This site poses a problem of mixed chemistry: a binder must cover exposed leucine, isoleucine, proline and methionine while accommodating the charged side chains and backbone groups around them. The target is an AB hydrolase-1 domain-containing protein from Gammaproteobacteria, and the binder is a 72-residue helical minibinder.

Target sequence: MSKNFLLVHGAWQGAWVWNKIQPKLTAEGHTVKAIDLPGSGDDQTPATTVSLDAYARKIIDAASLLSAQGKVTLVGHSMGGAAITLAASLAPELFEKLIYVCAILPQNGESVAILGEQSQKLGTEGPVAQPLLDKGVLALVPEKIAPTFLNDYTESDVDTLLAQFKPQPIQPLMETVTLTEGFLNLPKAYIVCTKDLAISPKLQQQMAEKANVGTIYTLDAGHEPFFSQVEKLSEFLLKA

Starting binder: SSADELIERLIELIEKIAEEGNFESAEAYLKFAIYIVRMGDEPEELKEKYFKLLIDAAKRLLKKKEEERARQ

Computed backbone of the complex, before any changes:
């Protein structure tokens, strides 16, 4: 049965992370849409005005358009997990399944920032960034990007990927979610990236277990499996 | 300024979470706020202003935490 995939990137990223995944899904007969969250990728929203609600609204608007063809399978990576969680909490009727790819999966009152602290307590340093307060963003420290995000890559394409990371609006990282019954009842899958140095694999497992996720996959990848594990990631998204 | 607004919003979130009794989360936000001021690119004079605001928020958080402990 064909699915309607909506793909949501994480912090410092854009829709470009899904560029090799999208054709794998469309080759199997599915409809696929990858979006840029407000203030990311090609979206020009000023970073100081970006909020987690704005993220959720953009997801809901895109899902509403896709839902003319059937309910949406919503996929979130990293920070994008918080965004899809809020979107599904606000408009659960649009979605049939949530898939978390080494992503933040918050409980009531949690945020990306809170779970980032928990990840650090578990021994994972996480992203290293310079706050630019007047611009309302966190800018990754350039020499720390590859060791944290691309630790499972060979050297040949690292420079090209490094150039695509851009500053991240701060506000969505600090905002909490309130979960709804509709979200809690949606089927969920979680893909744990076992070499992840941005979000502890232990925390990923704990978040999936706390949310009673129906299916947990294990992927031998770092934080950016989109290019290092194209085939296996695509396989998991298709099976979930 | 946008920095002023961000710090004010962080303090408001800390206070809201503390009022709900979730002191562990409120402390995590306080750590996050201190980090972004300390590591941020603002002039030293503005950093001093923001640290004073965060210290005041920390004192209020501690007071609320002690009051909650006394009620239990």
């Amino acid at each position: 049965m064909s699915k309607n995939f909506l793909l949501v990137h994480g912090a410092w990223q854009g829709a470009w992370v899904w560029n090799k995944i999208q054709p794998k899904l469309t080759a199997e007969g599915h409809t696929v849409k990858a979006i840029d969250l407000p203030g990311s990728g090609d979206d020009q929203t000023p970073a100081t005005t970006v909020s987690l609600d704005a993220y959720a609204r953009k997801i809901i608007d895109a899902a509403s358009l896709l839902s003319a063809q059937g309910k949406v399978t919503l996929v979130g990576h990293s920070m994008g997990g918080a965004a899809i969680t809020l979107a599904a909490s606000l408009a659960p009727e649009l979605f049939e399944k949530l898939i978390y790819v080494c992503a933040i999966l918050p409980q009531n009152g949690e945020s990306v920032a809170i779970l980032g602290e928990q990840s650090q307590k578990l021994g994972t340093e996480g992203p290293v960034a310079q706050p630019l307060l007047d611009k309302g963003v966190l800018a990754l420290v350039p020499e720390k990007i590859a060791p944290t995000f691309l630790n499972d890559y060979t050297e040949s394409d690292v420079d090209t990927l490094l150039a695509q990371f851009k500053p991240q609006p701060i506000q969505p990282l600090m905002e909490t979610v309130t979960l709804t019954e509709g979200f809690l009842n949606l089927p969920k899958a979680y893909i744990v990236c076992t070499k992840d140095l941005a979000i502890s694999p232990k925390l990923q497992q704990q978040m999936a277990e706390k949310a009673n996720v129906g299916t947990i996959y294990t992927l031998d990848a770092g934080h950016e499996p989109f290019f290092s594990q194209v085939e296996k990631l695509s396989e998991f998204l298709l099976k979930a | 300024s946008s920095a002023d607004e961000l710090i004010e919003r962080l303090i408001e979130l800390i206070e809201k979470i503390a009022e709900e009794g979730n002191f562990e989360s409120a402390e995590a936000y306080l750590k996050f706020a201190i980090y972004i001021v300390r590591m941020g690119d603002e002039p030293e004079e503005l950093k001093e202003k923001y640290f004073k605001l965060l210290i005041d928020a920390a004192k209020r958080l501690l007071k609320k935490k002690e009051e909650e402990r006394a009620r239990q």

Nothing here is measured in a lab: the structures are computed, and every outcome is a model's judgment of the interface. Each mutant is compared with the working design, the best so far.

## Position 3

Is the A3->V mutant predicted to bind more strongly than the working design?

Result: No, more weakly. A3, in the binder's first helix, rests against target L133. Valine's branched side chain may be too bulky here, but the mutant has no reliable pose to confirm that.

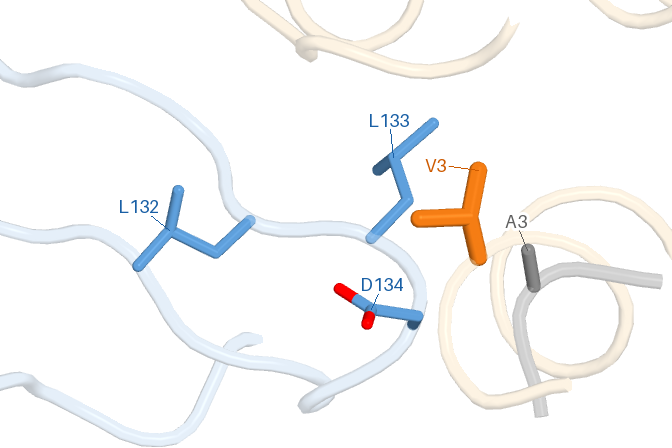
A3->V overlaid on the earlier pose near target L132, L133 and D134, with the old side chain gray, the new one orange and target residues blue. Only one of the repeated predictions is pictured each time, with dashes for its possible hydrogen bonds; the text goes by what most predictions agree on, which may be fewer bonds.

## Positions 3 and 28

Is there any predicted binding benefit from A3->R with A28->G?

Result: None; the pair is a liability. Arginine puts bulk and charge beside target L133, while glycine may loosen the second helix where A28 grazes target I114. The pose is uncertain, and neither substitution can be blamed alone.

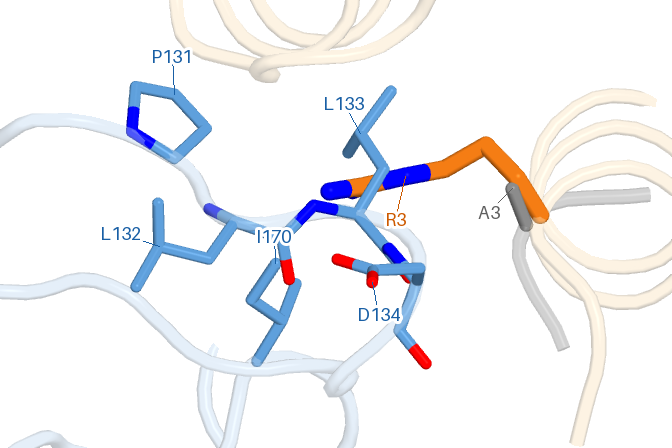
A3->R overlaid on the earlier pose near target P131, L133, D134 and I170.

## Position 25

Does S25->T weaken the predicted interaction?

Result: No, it is essentially unaffected. S25, in the second helix, only brushes target G109 and I114. Threonine's extra methyl group settles against I114, but binder L13 loses touch with target M174. Serine stays.

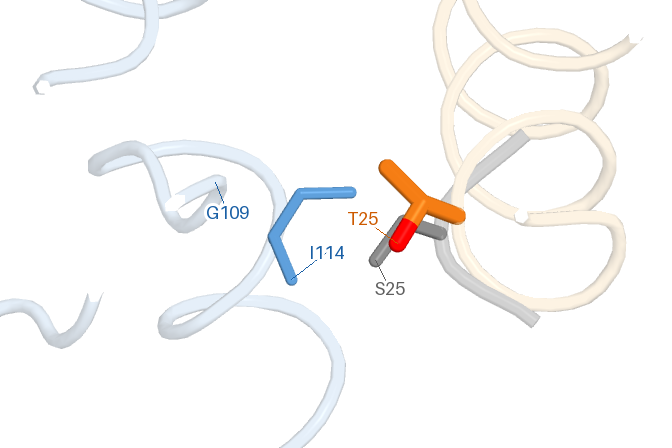
S25->T beside target G109 and I114.

## Position 2

Is the S2->Y mutant a stronger predicted binder?

Result: Yes, far stronger. At the start of the first helix, serine touches target T48 and hydrogen-bonds to the D134 backbone. Tyrosine gives up that side-chain bond but spans T48 and G136, and binder D41 gains a backbone hydrogen bond with target P131. Glycine leaves an exposed surface that a flat ring can cover, which plausibly explains the gain. Y2 enters the working design.

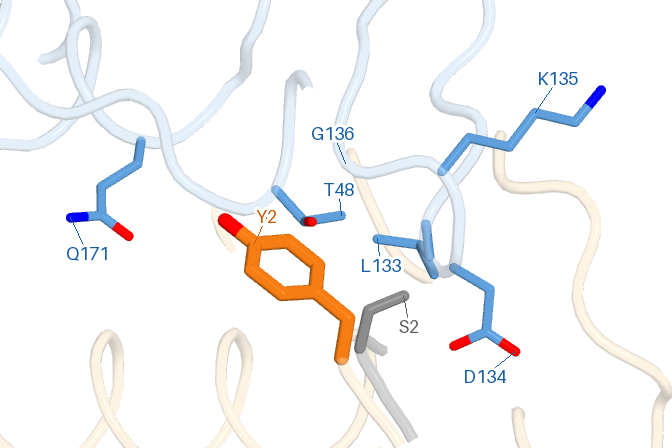
S2->Y among target T48, D134 and G136.

## Positions 31 and 40

Do K31->L and G40->Q together bring any predicted benefit?

Result: None; they are a severe liability. K31, in the second helix, forms a salt bridge with target E117, whereas leucine contacts I114. In the loop, G40 skims target P131, whereas glutamine hydrogen-bonds to the A129 backbone. The binder also docks differently. The lost charge or the lost glycine flexibility could be responsible.

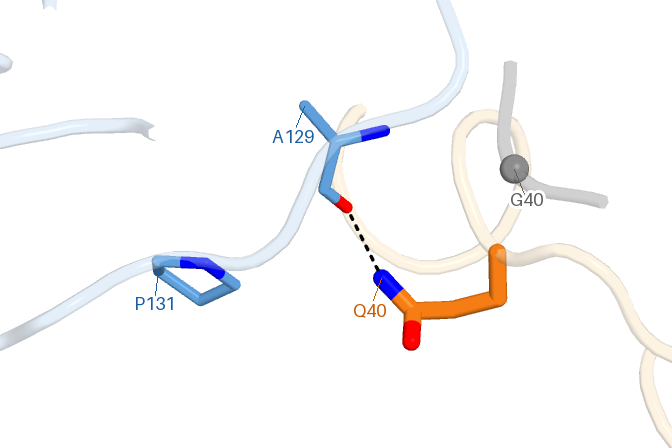
G40->Q near target A129 and P131, with the old binder overlaid on the new pose.

## Position 6

Does L6->F weaken the modelled interaction?

Result: Yes, it does. L6, in the first helix, lies on target I170 and M174. Phenylalanine keeps both and adds L133, but binder F32 shifts from I170 to M174, and hydrogen bonds from binder A3 and D41 disappear. The ring seems to crowd its neighbours.

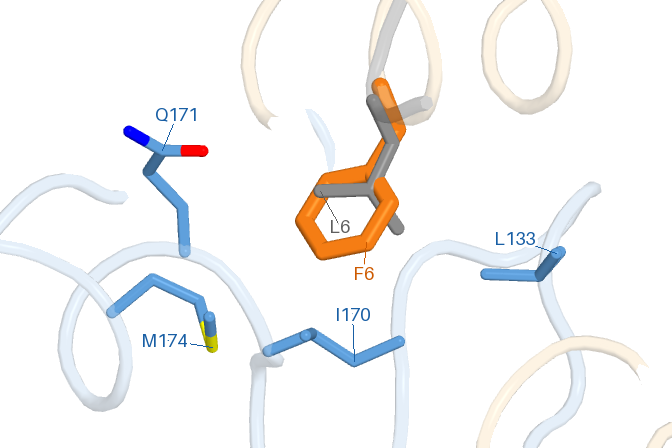
L6->F against target L133, I170 and M174.

## Position 36

Is the I36->L mutant expected to bind more strongly?

Result: Yes, it is. I36, in the second helix, covers target P131 and L133. Leucine retains both and also reaches I170. It branches farther from the backbone, which probably suits the shape of this hydrophobic patch. L36 is carried forward.

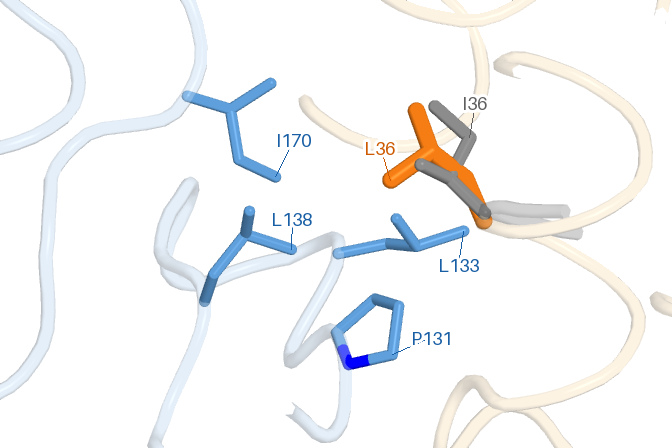
I36->L among target P131, L133, L138 and I170.

## Position 42

Any predicted benefit from E42->F?

Result: None; it is a liability. Loop residue E42 leans on target L133, with its negative charge close to D134. Phenylalanine removes that repulsion and still touches L133. However, binder L36 loses I170, D41 loses L132, and Y2 loses its backbone bond to D134, suggesting that the ring disturbs the surrounding fit.

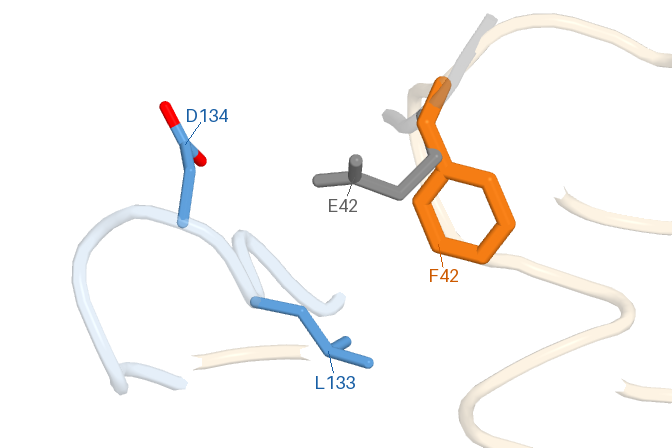
E42->F beside target L133 and D134.

## Position 36 again

Does L36->W weaken the predicted interaction?

Result: Yes. Tryptophan keeps target P131 and I170 and trades L133 for L138 and M174. Along the same binder helix, K31 loses its salt bridge, F32 leaves I170, and Y35 loses its hydrogen bond to the A129 backbone. The indole is probably too large to let the helix sit as before.

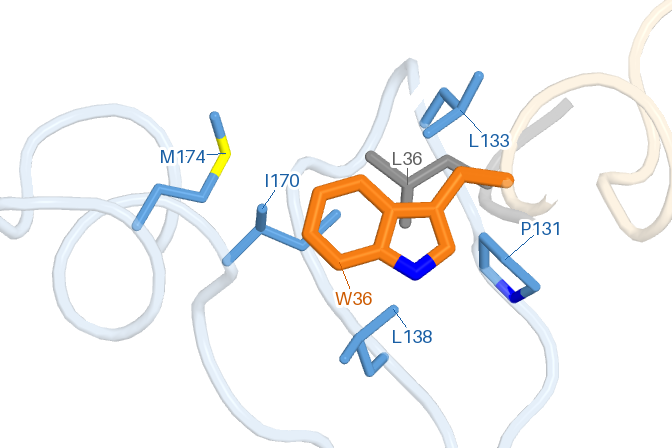
L36->W among target P131, L133, L138, I170 and M174.

## Position 10

Is the L10->W mutant predicted to be the stronger binder?

Result: No, it is far weaker. L10, in the first helix, rests on target M174. Tryptophan keeps that contact and hydrogen-bonds to Q171, but binder L6 comes away from I170 and M174, and Y29 loses its bond to S111. The new contacts apparently cannot repay the disrupted packing.

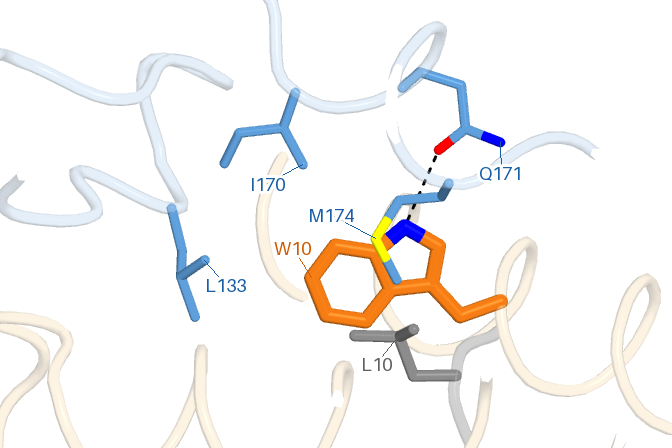
L10->W near target I170, Q171 and M174.

## Position 29

Does Y29->R offer any computed binding benefit?

Result: None; it does harm. Y29, in the second helix, lies against target I114 and M174 and hydrogen-bonds to S111 and the M174 backbone. Arginine retains only I114. A rigid ring with a hydroxyl tip seems to match this partly polar surface better than a flexible, charged chain.

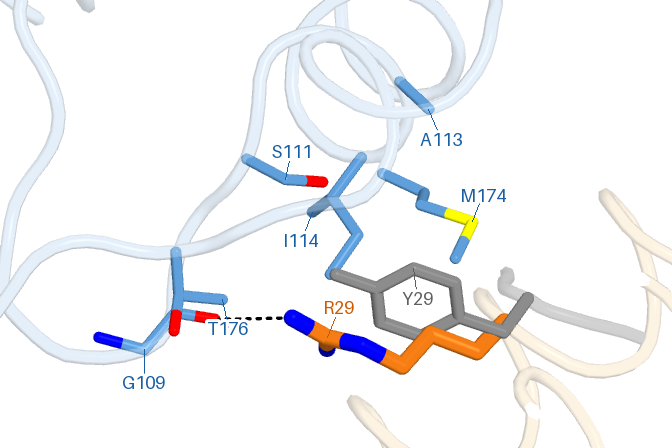
Y29->R near target S111, I114 and M174.

## Position 42 again

Does E42->R weaken the modelled interaction?

Result: Yes, greatly. A positive charge might seem a natural partner for target D134, but arginine makes no lasting target contact, the packing on L133 is gone, and the binder adopts another pose. The contacts do not reveal why it moves.

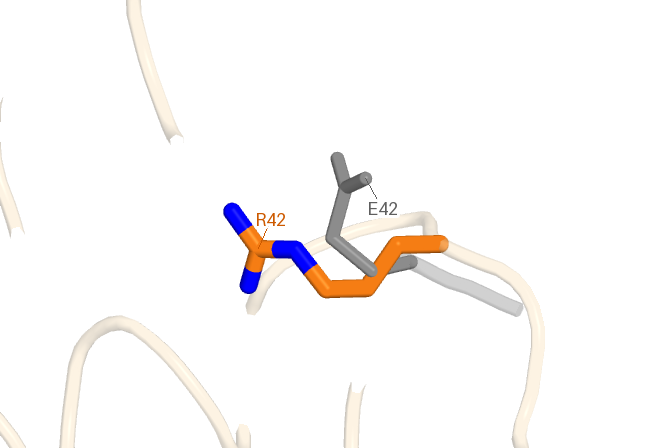
E42->R, with the old binder overlaid on the new pose.

## Positions 31 and 41

Is the mutant with K31->N and D41->R a stronger predicted binder?

Result: No, about equivalent. Asparagine replaces the salt bridge to target E117 with a hydrogen bond. In the loop, arginine keeps L132 and adds Q130 but loses the backbone bond with P131. The substitutions may each be harmless or may offset one another, and neither is kept.

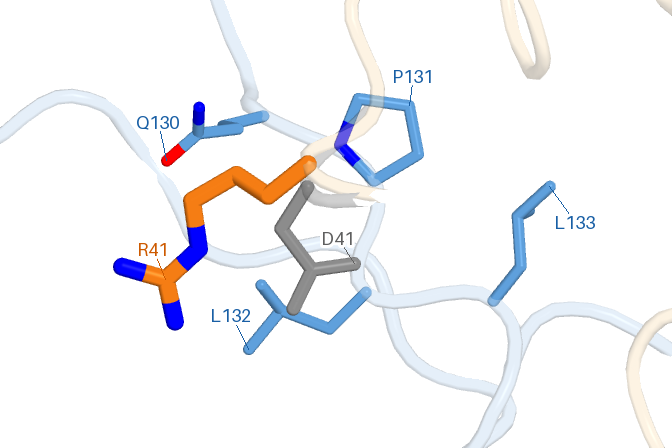
D41->R beside target Q130, P131 and L132.

## Position 36 once more

Any predicted benefit from L36->V?

Result: None; it is a liability. Valine still covers target P131 and L133 but, like isoleucine, misses I170. Binder Y2 also loses its backbone bond to D134. Taken with the tryptophan mutant, this suggests that the position needs enough length to reach I170 without excess bulk.

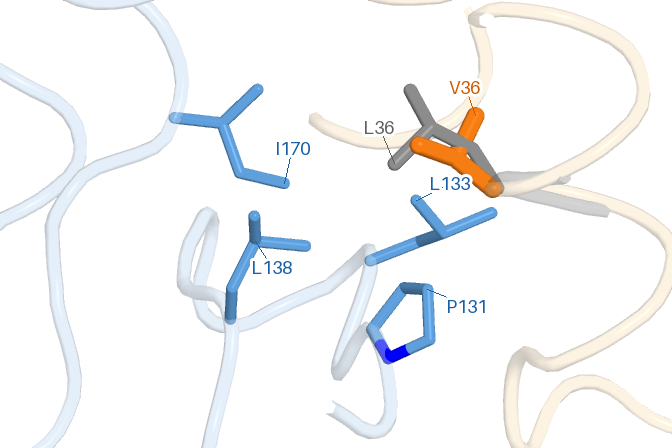
L36->V among target P131, L133 and I170.

## Positions 31 and 38

Do K31->R and R38->K weaken the predicted interaction?

Result: No, it tightens. Arginine preserves the salt bridge to target E117, despite lying near the positive K121, and binder E42 gains a hydrogen bond to the D134 backbone. Position 38, in the second helix, has no persistent target contact with either residue. Arginine's broad guanidinium group may pair better with E117, but the gain belongs to the pair, and both are kept.

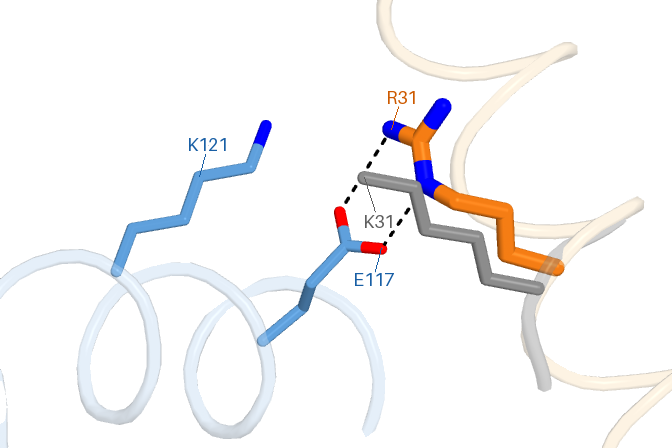
K31->R near target E117 and K121.

## Positions 2 and 31

Is the mutant with Y2->M and R31->Q expected to bind more strongly?

Result: No, far more weakly. Methionine touches target T48 and D134 but loses tyrosine's contact with G136 and the backbone bond to D134. Glutamine hardly reaches E117, so the salt bridge goes too. This mutant alone cannot divide the cost between them.

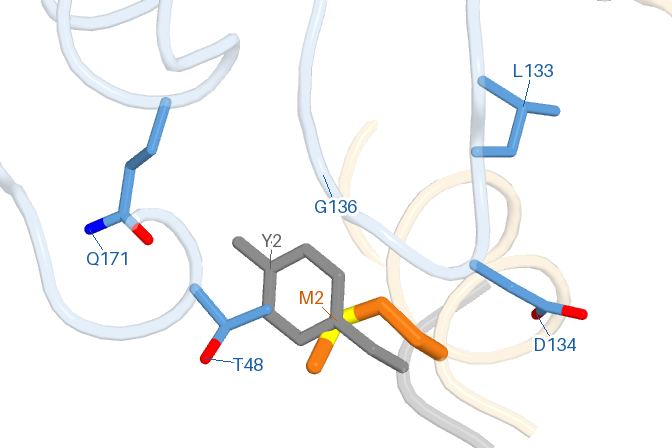
Y2->M among target T48, D134 and G136.

## Position 31

Is there any predicted benefit from R31->Q alone?

Result: None; it is a liability. Glutamine again only grazes target E117, and new contacts from binder Y2 and A28 do not compensate. Losing the E117 interaction is the likely cost. The drop is smaller than with Y2->M included, which implies that the tyrosine matters too.

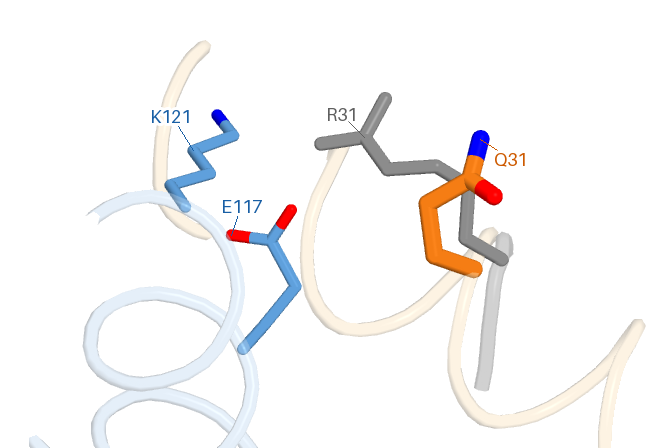
R31->Q near target E117 and K121.

## The final design

The best design carries S2->Y, K31->R, I36->L and R38->K. It is predicted to bind far better than the starting binder, with a confidently modelled interface.

Final binder: SYADELIERLIELIEKIAEEGNFESAEAYLRFAIYLVKMGDEPEELKEKYFKLLIDAAKRLLKKKEEERARQ

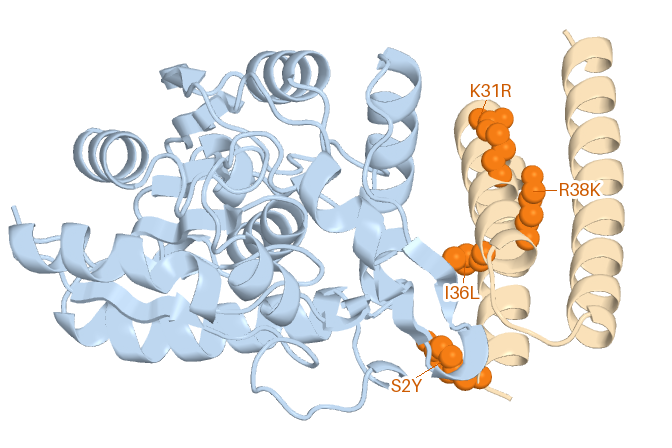
The final complex, with the target pale blue, the binder pale orange and the changed side chains as orange spheres.

## What this target wants

The predictions favor medium-sized aliphatic side chains over the target's hydrophobic patch of P131, L133, I170 and M174. Leucine does best among the residues tried at binder positions 6, 10 and 36, with a small alanine at 3. Binder F32, Y35 and M39 also cover the site, and R9 bonds to target Q171, though none of these is varied.

Around that patch, the predictions favor tyrosine at binder position 2, over target T48 and G136, and at 29, where it combines packing with hydrogen bonds. Position 31 appears to need a side chain that engages target E117, with arginine in the best design. Glutamate at 42 is preferred to phenylalanine or arginine, despite the nearby D134.

The main things to avoid are aromatic bulk at 6, 10 and 36, branching next to the backbone at 3 and 36, and any new contact that comes at the expense of the neighbours' fit.